How does a protein grip a patch of β-strands where oily and aromatic side chains lie beside polar amides? It must cover the former without stranding the latter away from water. Here the patch belongs to proteasome assembly chaperone 4 from Hymenoptera, and the binder is a nanobody. All structures and binding effects are computed estimates, which only experiments could confirm.

Target: MMVNTAEKKSEVELLPCNFKFHNFIVKIGDTNINCQIIRMEDSLYLWIGDSVNGSMEDLSFALTSSFEKQPIATKIMGSIANATSTNMAKRLSMKFGKAIYVSFNITPNNIILPGIEKRIQEEFKTHADLLSF

Starting nanobody: EVQLQESGGGLVQAGGSLRLSCAASGSTFRILNAGWYRQAPGKQREVVAVIFPGGIKLYVDSVKGRFTISRDNAKNTVYLQMNSLKPEDTAVYYCNVHVLTTEIVEEWGKGTLVTVSS

Modelled complex:
């Protein structure tokens, strides 16, 4: 609950923005992958990339709704033929019950992708405040 | 090391406009996300606007519809267009970026003063 330490507050009250940034590196073999988790007011944003081959033109969104048994997901930017960020957003949204944006900016393979996703889930476990909204 | 330089602040009458600029310089880097924060006298620093990779823009409610954040990646510059300014917008405005070098690093500007007279 935000404003409501003082719930009489349908009144106009500007609340502090609660953006939280969490940066980390995932090492898989000799590859360093930069990750940023951003907690926004009503959603999570996840950026994954490296300094050599990163694109900034990929973005997917997913949301789990009480009306639908499956998460809703869509590609916002980038090729729809590349479903990596869309599928990751679906899985994370379902797991955490949160709206999630994912920007995935490295070439996936069958070792790198599971390693990144495992580490992201570990980071949410050890930094549970990222899910406090 | 990336350094930030803000410009564009000053004194303006209520209802006026200002455009803030934040130029980033340094060795090889890319700006991942950028934001503008402000600190009024006696208050804590607060977020005003943030632009994320992929072009998502977020604003605090008090500036929605009046302020626009944008970026020019070729110039490594972030802008805040401030329209319909109000006396309560008076503050020191700070640029914040998260840049990618070999890792993700947060950098802050030194701030630029905006004063809105009634």
């Amino acid at each position: 609950m935000m404003v409501n330490t003082a719930e009489k507050k349908s009144e106009v009250e500007l609340l502090p923005c609660n953006f939280k940034f969490h940066n980390f590196i995932v090492k898989i073999g000799d590859t360093n992958i930069n990750c940023q988790i951003i907690r926004m007011e009503d959603s999570l944003y996840l950026w994954i990339g490296d300094s050599v081959n990163g694109s900034m033109e990929d973005l997917s969104f997913a949301l789990t709704s009480s009306f639908e048994k499956q998460p809703i997901a869509t590609k916002i930017m980038g090729s729809i033929a590349n479903a990596t960020s869309t599928n990751m957003a679906k899985r994370l949204s379902m797991k955490f019950g949160k709206a999630i944006y994912v920007s995935f900016n490295i070439t996936p393979n069958n070792i790198i992708l599971p390693g990144i996703e495992k580490r992201i889930q570990e980071e949410f476990k050890t930094h549970a405040d990222l899910l406090s909204f | 090391e990336v350094q930030l330089q803000e410009s564009g602040g000053g004194l303006v009458q209520a209802g006026g406009s200002l455009r803030l600029s934040c130029a980033a310089s340094g060795s090889t880097f890319r700006i991942l996300n950028a934001g503008w924060y402000r600190q009024a006298p006696g208050k804590q620093r607060e977020v005003v606007a943030v632009i994320f990779p992929g072009g998502i823009k977020l604003y605090v409610d008090s500036v929605k519809g009046r302020f626009t954040i944008s970026r020019d990646n070729a110039k490594n510059t972030v802008y805040l267009q401030m329209n319909s300014l109000k006396p309560e917008d008076t503050a020191v405005y700070y640029c914040n970026v998260h840049v990618l070098t070999t890792e993700i690093v947060e950098e802050w500007g030194k701030g630029t003063l905006v004063t809105v007279s009634s």

Residues are numbered sequentially along each chain, not by an antibody scheme. Every mutation is in the nanobody, whose binding loops are CDR1, CDR2 and CDR3. Each mutant is compared with the working design, the best so far, which is initially the starting nanobody.

Problem: What follows from Phe52→Arg, Gly54→Arg and Leu58→Gly, all in CDR2?

Solution: Predicted affinity decreases sharply, and no reliable binding pose emerges. Phe52 lies against the target's Ile38, Met40 and Tyr45, Leu58 covers its Phe19 and Met40, and Gly54 only grazes the surface. Bringing two charges to an oily patch while removing a leucine probably costs too much.

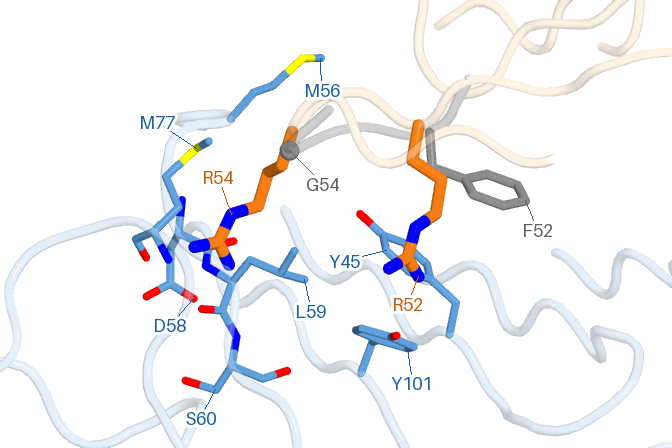
Phe52→Arg and Gly54→Arg overlaid on the earlier pose, with old side chains gray, new ones orange and target residues, including Tyr45, Met56 and Leu59, blue. Each close-up shows one of several predicted models, with close polar atoms joined by dashes; the description keeps to bonds found in a majority of the models.

Problem: How do Ile56→Met in CDR2 and Glu103→Arg in CDR3 fare?

Solution: The pair is predicted to strengthen binding and enters the working design. Met56 keeps isoleucine's partners, the target's Tyr45, Leu59 and Tyr101. Arg103, like the glutamate, only brushes the target's Ile25 and Asn34, while the binder's Leu32 loses touch with target Met56. Flexible methionine may fit more comfortably, but the contacts do not explain the gain.

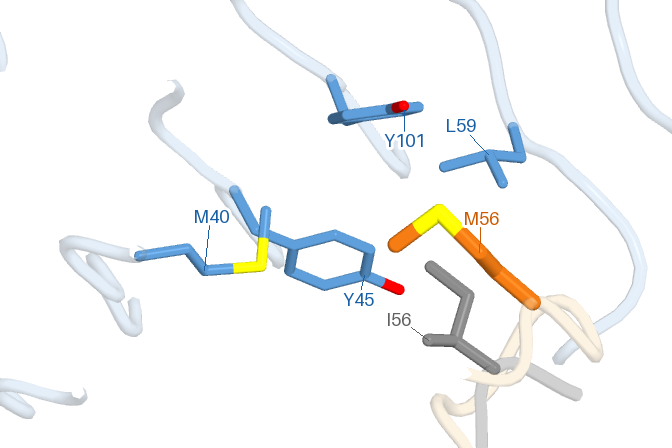
Ile56→Met beside target Met40, Tyr45, Leu59 and Tyr101.

Problem: What about Ile31→Val in CDR1 with Glu106→Ile in CDR3?

Solution: This mutant scores far below the working design. Position 31 loses its faint contact with target Met56. Glu106 has no lasting partner, whereas Ile106 meets the target's Leu59 and Met77, but with the nanobody bound in a different pose. A new hydrophobic contact need not help when the rest of the interface rearranges.

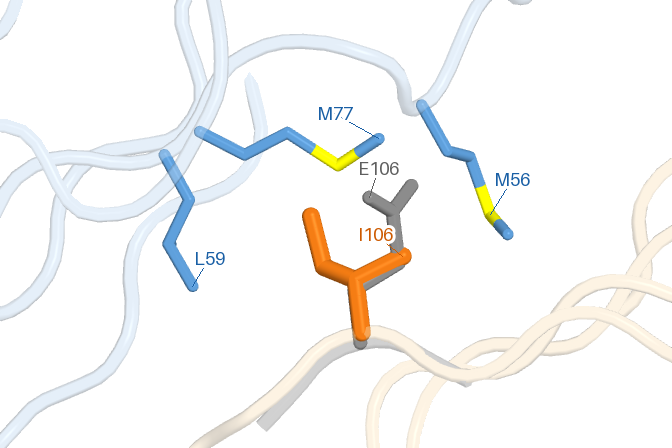
Glu106→Ile near target Met56, Leu59 and Met77, with the old binder overlaid on the new pose.

Problem: Suppose we make Phe52→Glu and Arg103→Ser?

Solution: Predicted binding becomes much weaker, with no dependable pose. Arg103 hardly engages the target, so suspicion falls on position 52. A carboxylate there would have to shed water to face the target's Ile38, Met40 and Tyr45, with no positive charge among them to compensate.

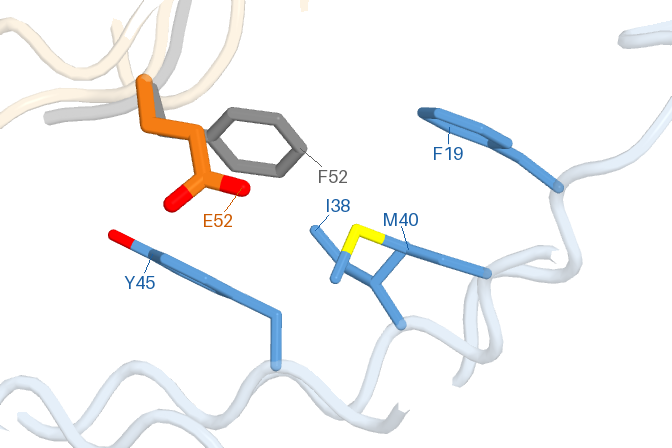
Phe52→Glu overlaid on the earlier pose, near target Ile38, Met40 and Tyr45.

Problem: What happens with Leu32→Phe in CDR1 and Phe52→Met in CDR2?

Solution: The mutant is predicted to bind far worse and cannot be placed with confidence. Leu32 rests on target Trp47, where a ring may be too bulky. Methionine keeps position 52 nonpolar but may fill the space beside target Ile38, Met40 and Tyr45 poorly. Either mutation could be responsible.

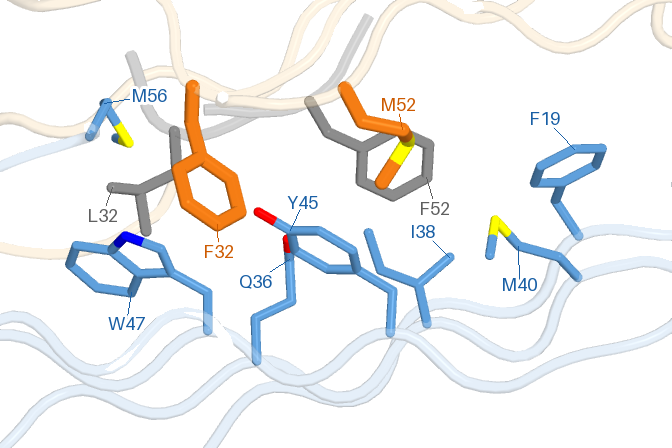
Phe52→Met and Leu32→Phe among target Ile38, Met40, Tyr45 and Trp47.

Problem: Where do Pro53→Ala in CDR2 and Ile104→Trp in CDR3 lead?

Solution: Predicted affinity falls steeply, leaving the pose uncertain. Pro53 nestles against the target's Tyr45, Trp47 and Met56, and alanine offers less surface and less backbone restraint. Ile104 lies on the target's Asn23 and Asn34, where tryptophan may not find room.

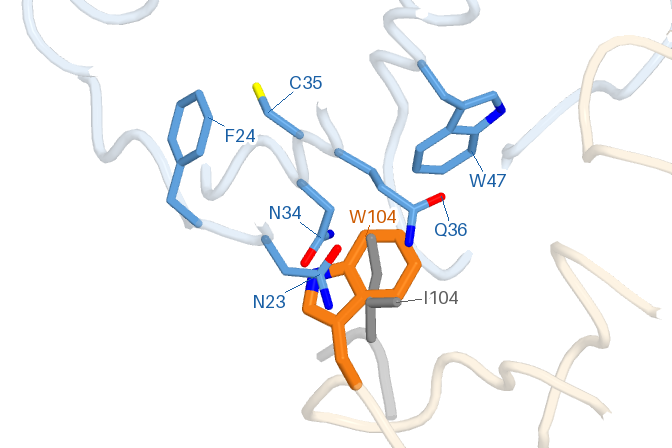
Pro53→Ala's companion mutation, Ile104→Trp, beside target Asn23, Asn34, Gln36 and Trp47.

Problem: What is the effect of Phe52→Asn with Ile104→Lys?

Solution: It scores far below the working design and yields no convincing pose. Asparagine is short and polar for the surface of target Ile38, Met40 and Tyr45. Lysine could in principle hydrogen-bond to target Asn23 or Asn34, but it gives up isoleucine's compact shape. Both mutations plausibly sacrifice packing.

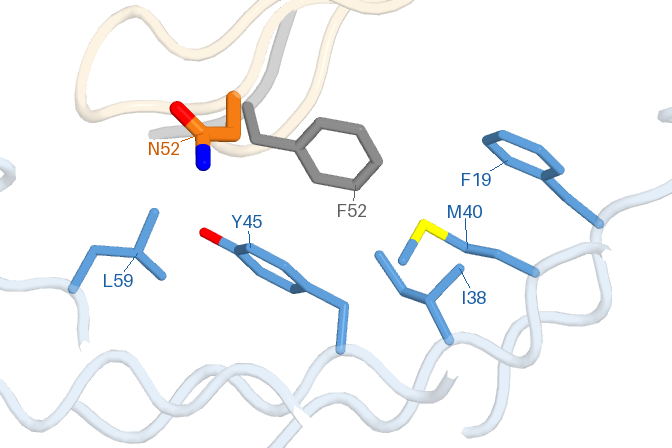
Phe52→Asn overlaid on the earlier pose, near target Ile38, Met40 and Tyr45.

Problem: And Phe52→Leu in CDR2 with His98→Phe in CDR3?

Solution: Predicted affinity increases, and both mutations are carried forward. Leu52 keeps the target's Met40 and Tyr45 but lets go of Ile38. Phe98 retains histidine's contact with target Phe21 and adds Asn23. A less polar ring may suit that aromatic neighbor, though the credit cannot be divided. Position 52 evidently need not be aromatic.

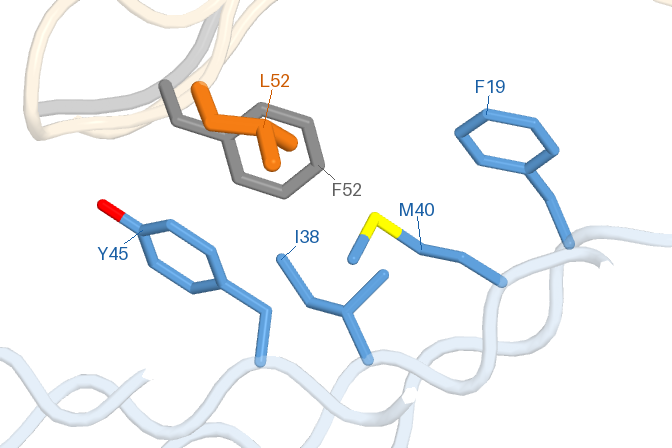
Phe52→Leu beside target Phe19, Ile38, Met40 and Tyr45.

Problem: What do Phe98→Gln and Leu100→Gly do in CDR3?

Solution: They are predicted to weaken binding greatly, and no trustworthy pose remains. Glutamine removes the ring that meets target Phe21 and Asn23. Glycine removes the side chain lying on target Asn34 and Ser51, and may also loosen the loop.

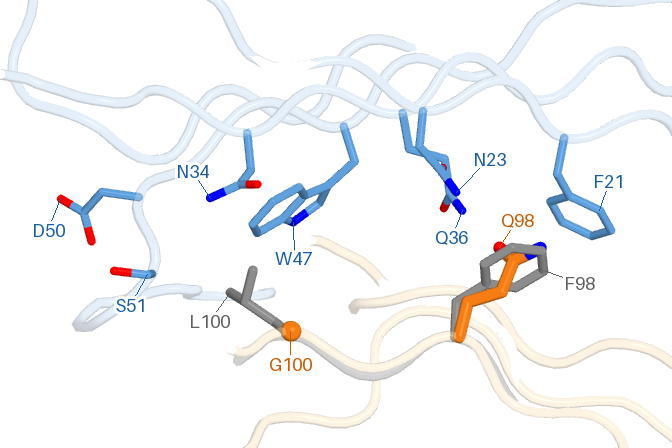
Phe98→Gln and Leu100→Gly overlaid on the earlier pose, near target Phe21, Asn23, Asn34 and Ser51.

Problem: How does Pro53→Glu combined with Phe98→Tyr compare?

Solution: It scores far lower, without a well-defined pose. Glutamate would put a charge against the target's Tyr45, Trp47 and Met56, where proline offers a nonpolar ring. Tyrosine adds only a hydroxyl near target Phe21 and Asn23. Position 53 is the likelier culprit, but tyrosine is not cleared.

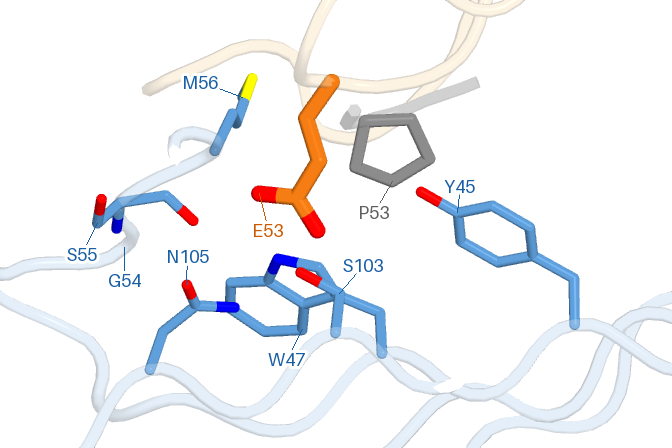
Pro53→Glu overlaid on the earlier pose, near target Tyr45, Trp47 and Met56.

Problem: What comes of Leu52→Gly, Leu58→Val and Leu100→Phe?

Solution: Predicted affinity drops heavily, and the binder has no settled placement. The first two mutations shrink CDR2 side chains that together cover target Phe19, Met40 and Tyr45. Extra bulk beside target Asn34 and Ser51, elsewhere on the interface, probably cannot fill that gap and may itself crowd.

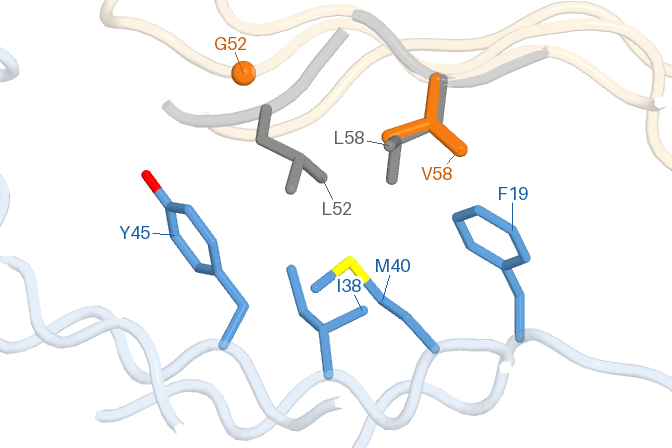
Leu58→Val and Leu52→Gly overlaid on the earlier pose, near target Phe19, Met40 and Tyr45.

Problem: What if CDR3 receives Thr101→Ser and Ile104→Tyr?

Solution: The mutant is predicted to bind much worse, with no credible pose. Thr101 only skims target Ser51, while Ile104 in this working design lies against target Asn23, Asn34 and Trp47. As with tryptophan, a large ring may fit that spot badly.

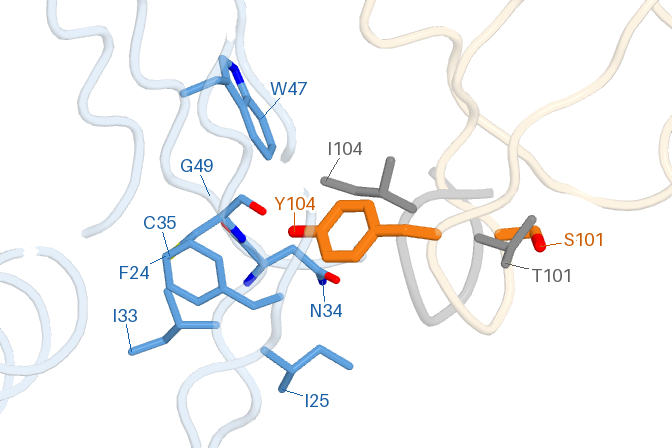
Ile104→Tyr and Thr101→Ser overlaid on the earlier pose, near target Ile25, Asn34 and Trp47.

Problem: What results from Pro53→Val with Ile104→Leu?

Solution: A large decrease in predicted affinity follows, and the pose shifts. Val53 keeps target Trp47 and Met56, but trades packing against Tyr45 for a backbone hydrogen bond to it. Leu104 keeps target Asn23 and gains Gln36, while losing Asn34 and Trp47. Both replacements are nonpolar, which suggests that shape matters too.

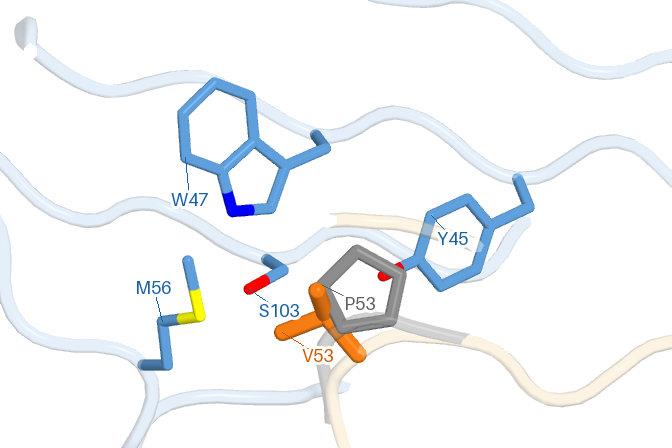
Pro53→Val beside target Tyr45, Trp47 and Met56.

Problem: How do Phe98→Leu and Ile104→Val turn out?

Solution: Together they are predicted to weaken binding severely, and no firm pose is found. Leucine lacks the flat face that both histidine and phenylalanine present to target Phe21. Valine is one carbon short of isoleucine and may leave a gap beside target Asn23, Asn34 and Trp47.

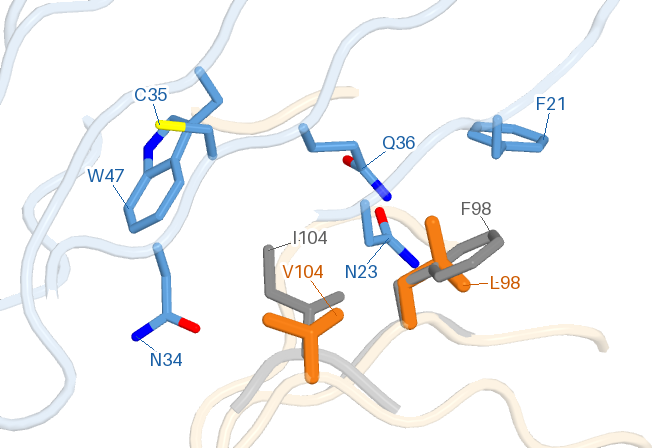
Ile104→Val and Phe98→Leu overlaid on the earlier pose, near target Phe21, Asn23, Asn34 and Trp47.

Problem: What happens with Arg30→Ile and Asn33→Ser in CDR1, plus Gly54→Val in CDR2?

Solution: This mutant scores above the working design and replaces it. Ile30 rests against target Gly54, whose backbone the arginine hydrogen-bonds. Ser33 preserves the hydrogen bond to target Gln36. Position 54 gives up a backbone hydrogen bond to target Tyr45, but valine reaches the target's Met56, Asp58, Leu59 and Met77. The pose shifts, and the binder's Leu52 now touches target Ile38. The added nonpolar cover is a plausible cause, although no mutation is tested alone.

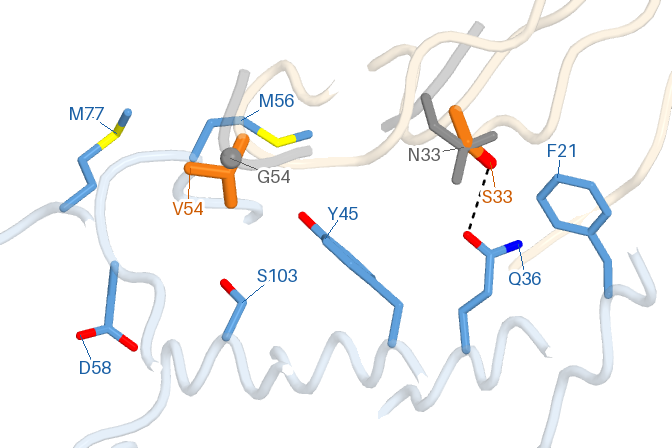
Gly54→Val and Asn33→Ser among target Gln36, Tyr45, Met56, Asp58 and Met77.

This mutant is the best overall. It has a confidently modelled interface and is predicted to bind far better than the starting nanobody.

Final design: EVQLQESGGGLVQAGGSLRLSCAASGSTFIILSAGWYRQAPGKQREVVAVILPVGMKLYVDSVKGRFTISRDNAKNTVYLQMNSLKPEDTAVYYCNVFVLTTRIVEEWGKGTLVTVSS

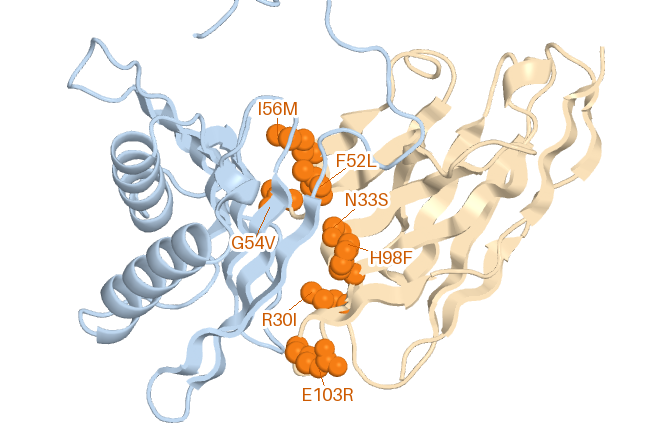
The final complex, with the target pale blue, the binder pale orange and side chains that differ from the start as orange spheres.

What, then, does this target want? The predictions favor a closely fitted, nonpolar CDR2. Leu52, Met56 and Leu58 cover the target's strip of Phe19, Ile38, Met40 and Tyr45. Pro53 sits against target Tyr45 and Trp47, with a backbone hydrogen bond to Tyr45, and Val54 extends the cover to target Leu59 and Met77.

In CDR1 they favor Leu32 on target Trp47 and a small polar residue at 33 to hydrogen-bond with target Gln36. In CDR3 they favor phenylalanine at 98 against target Phe21, with Leu100 and Ile104 around target Asn34.

They argue against charged, polar or absent side chains at 52, against glycine at 58 or 100, and against replacing Pro53 or Ile104, even with other nonpolar residues. Because the mutations always come in groups, each of these preferences remains an inference.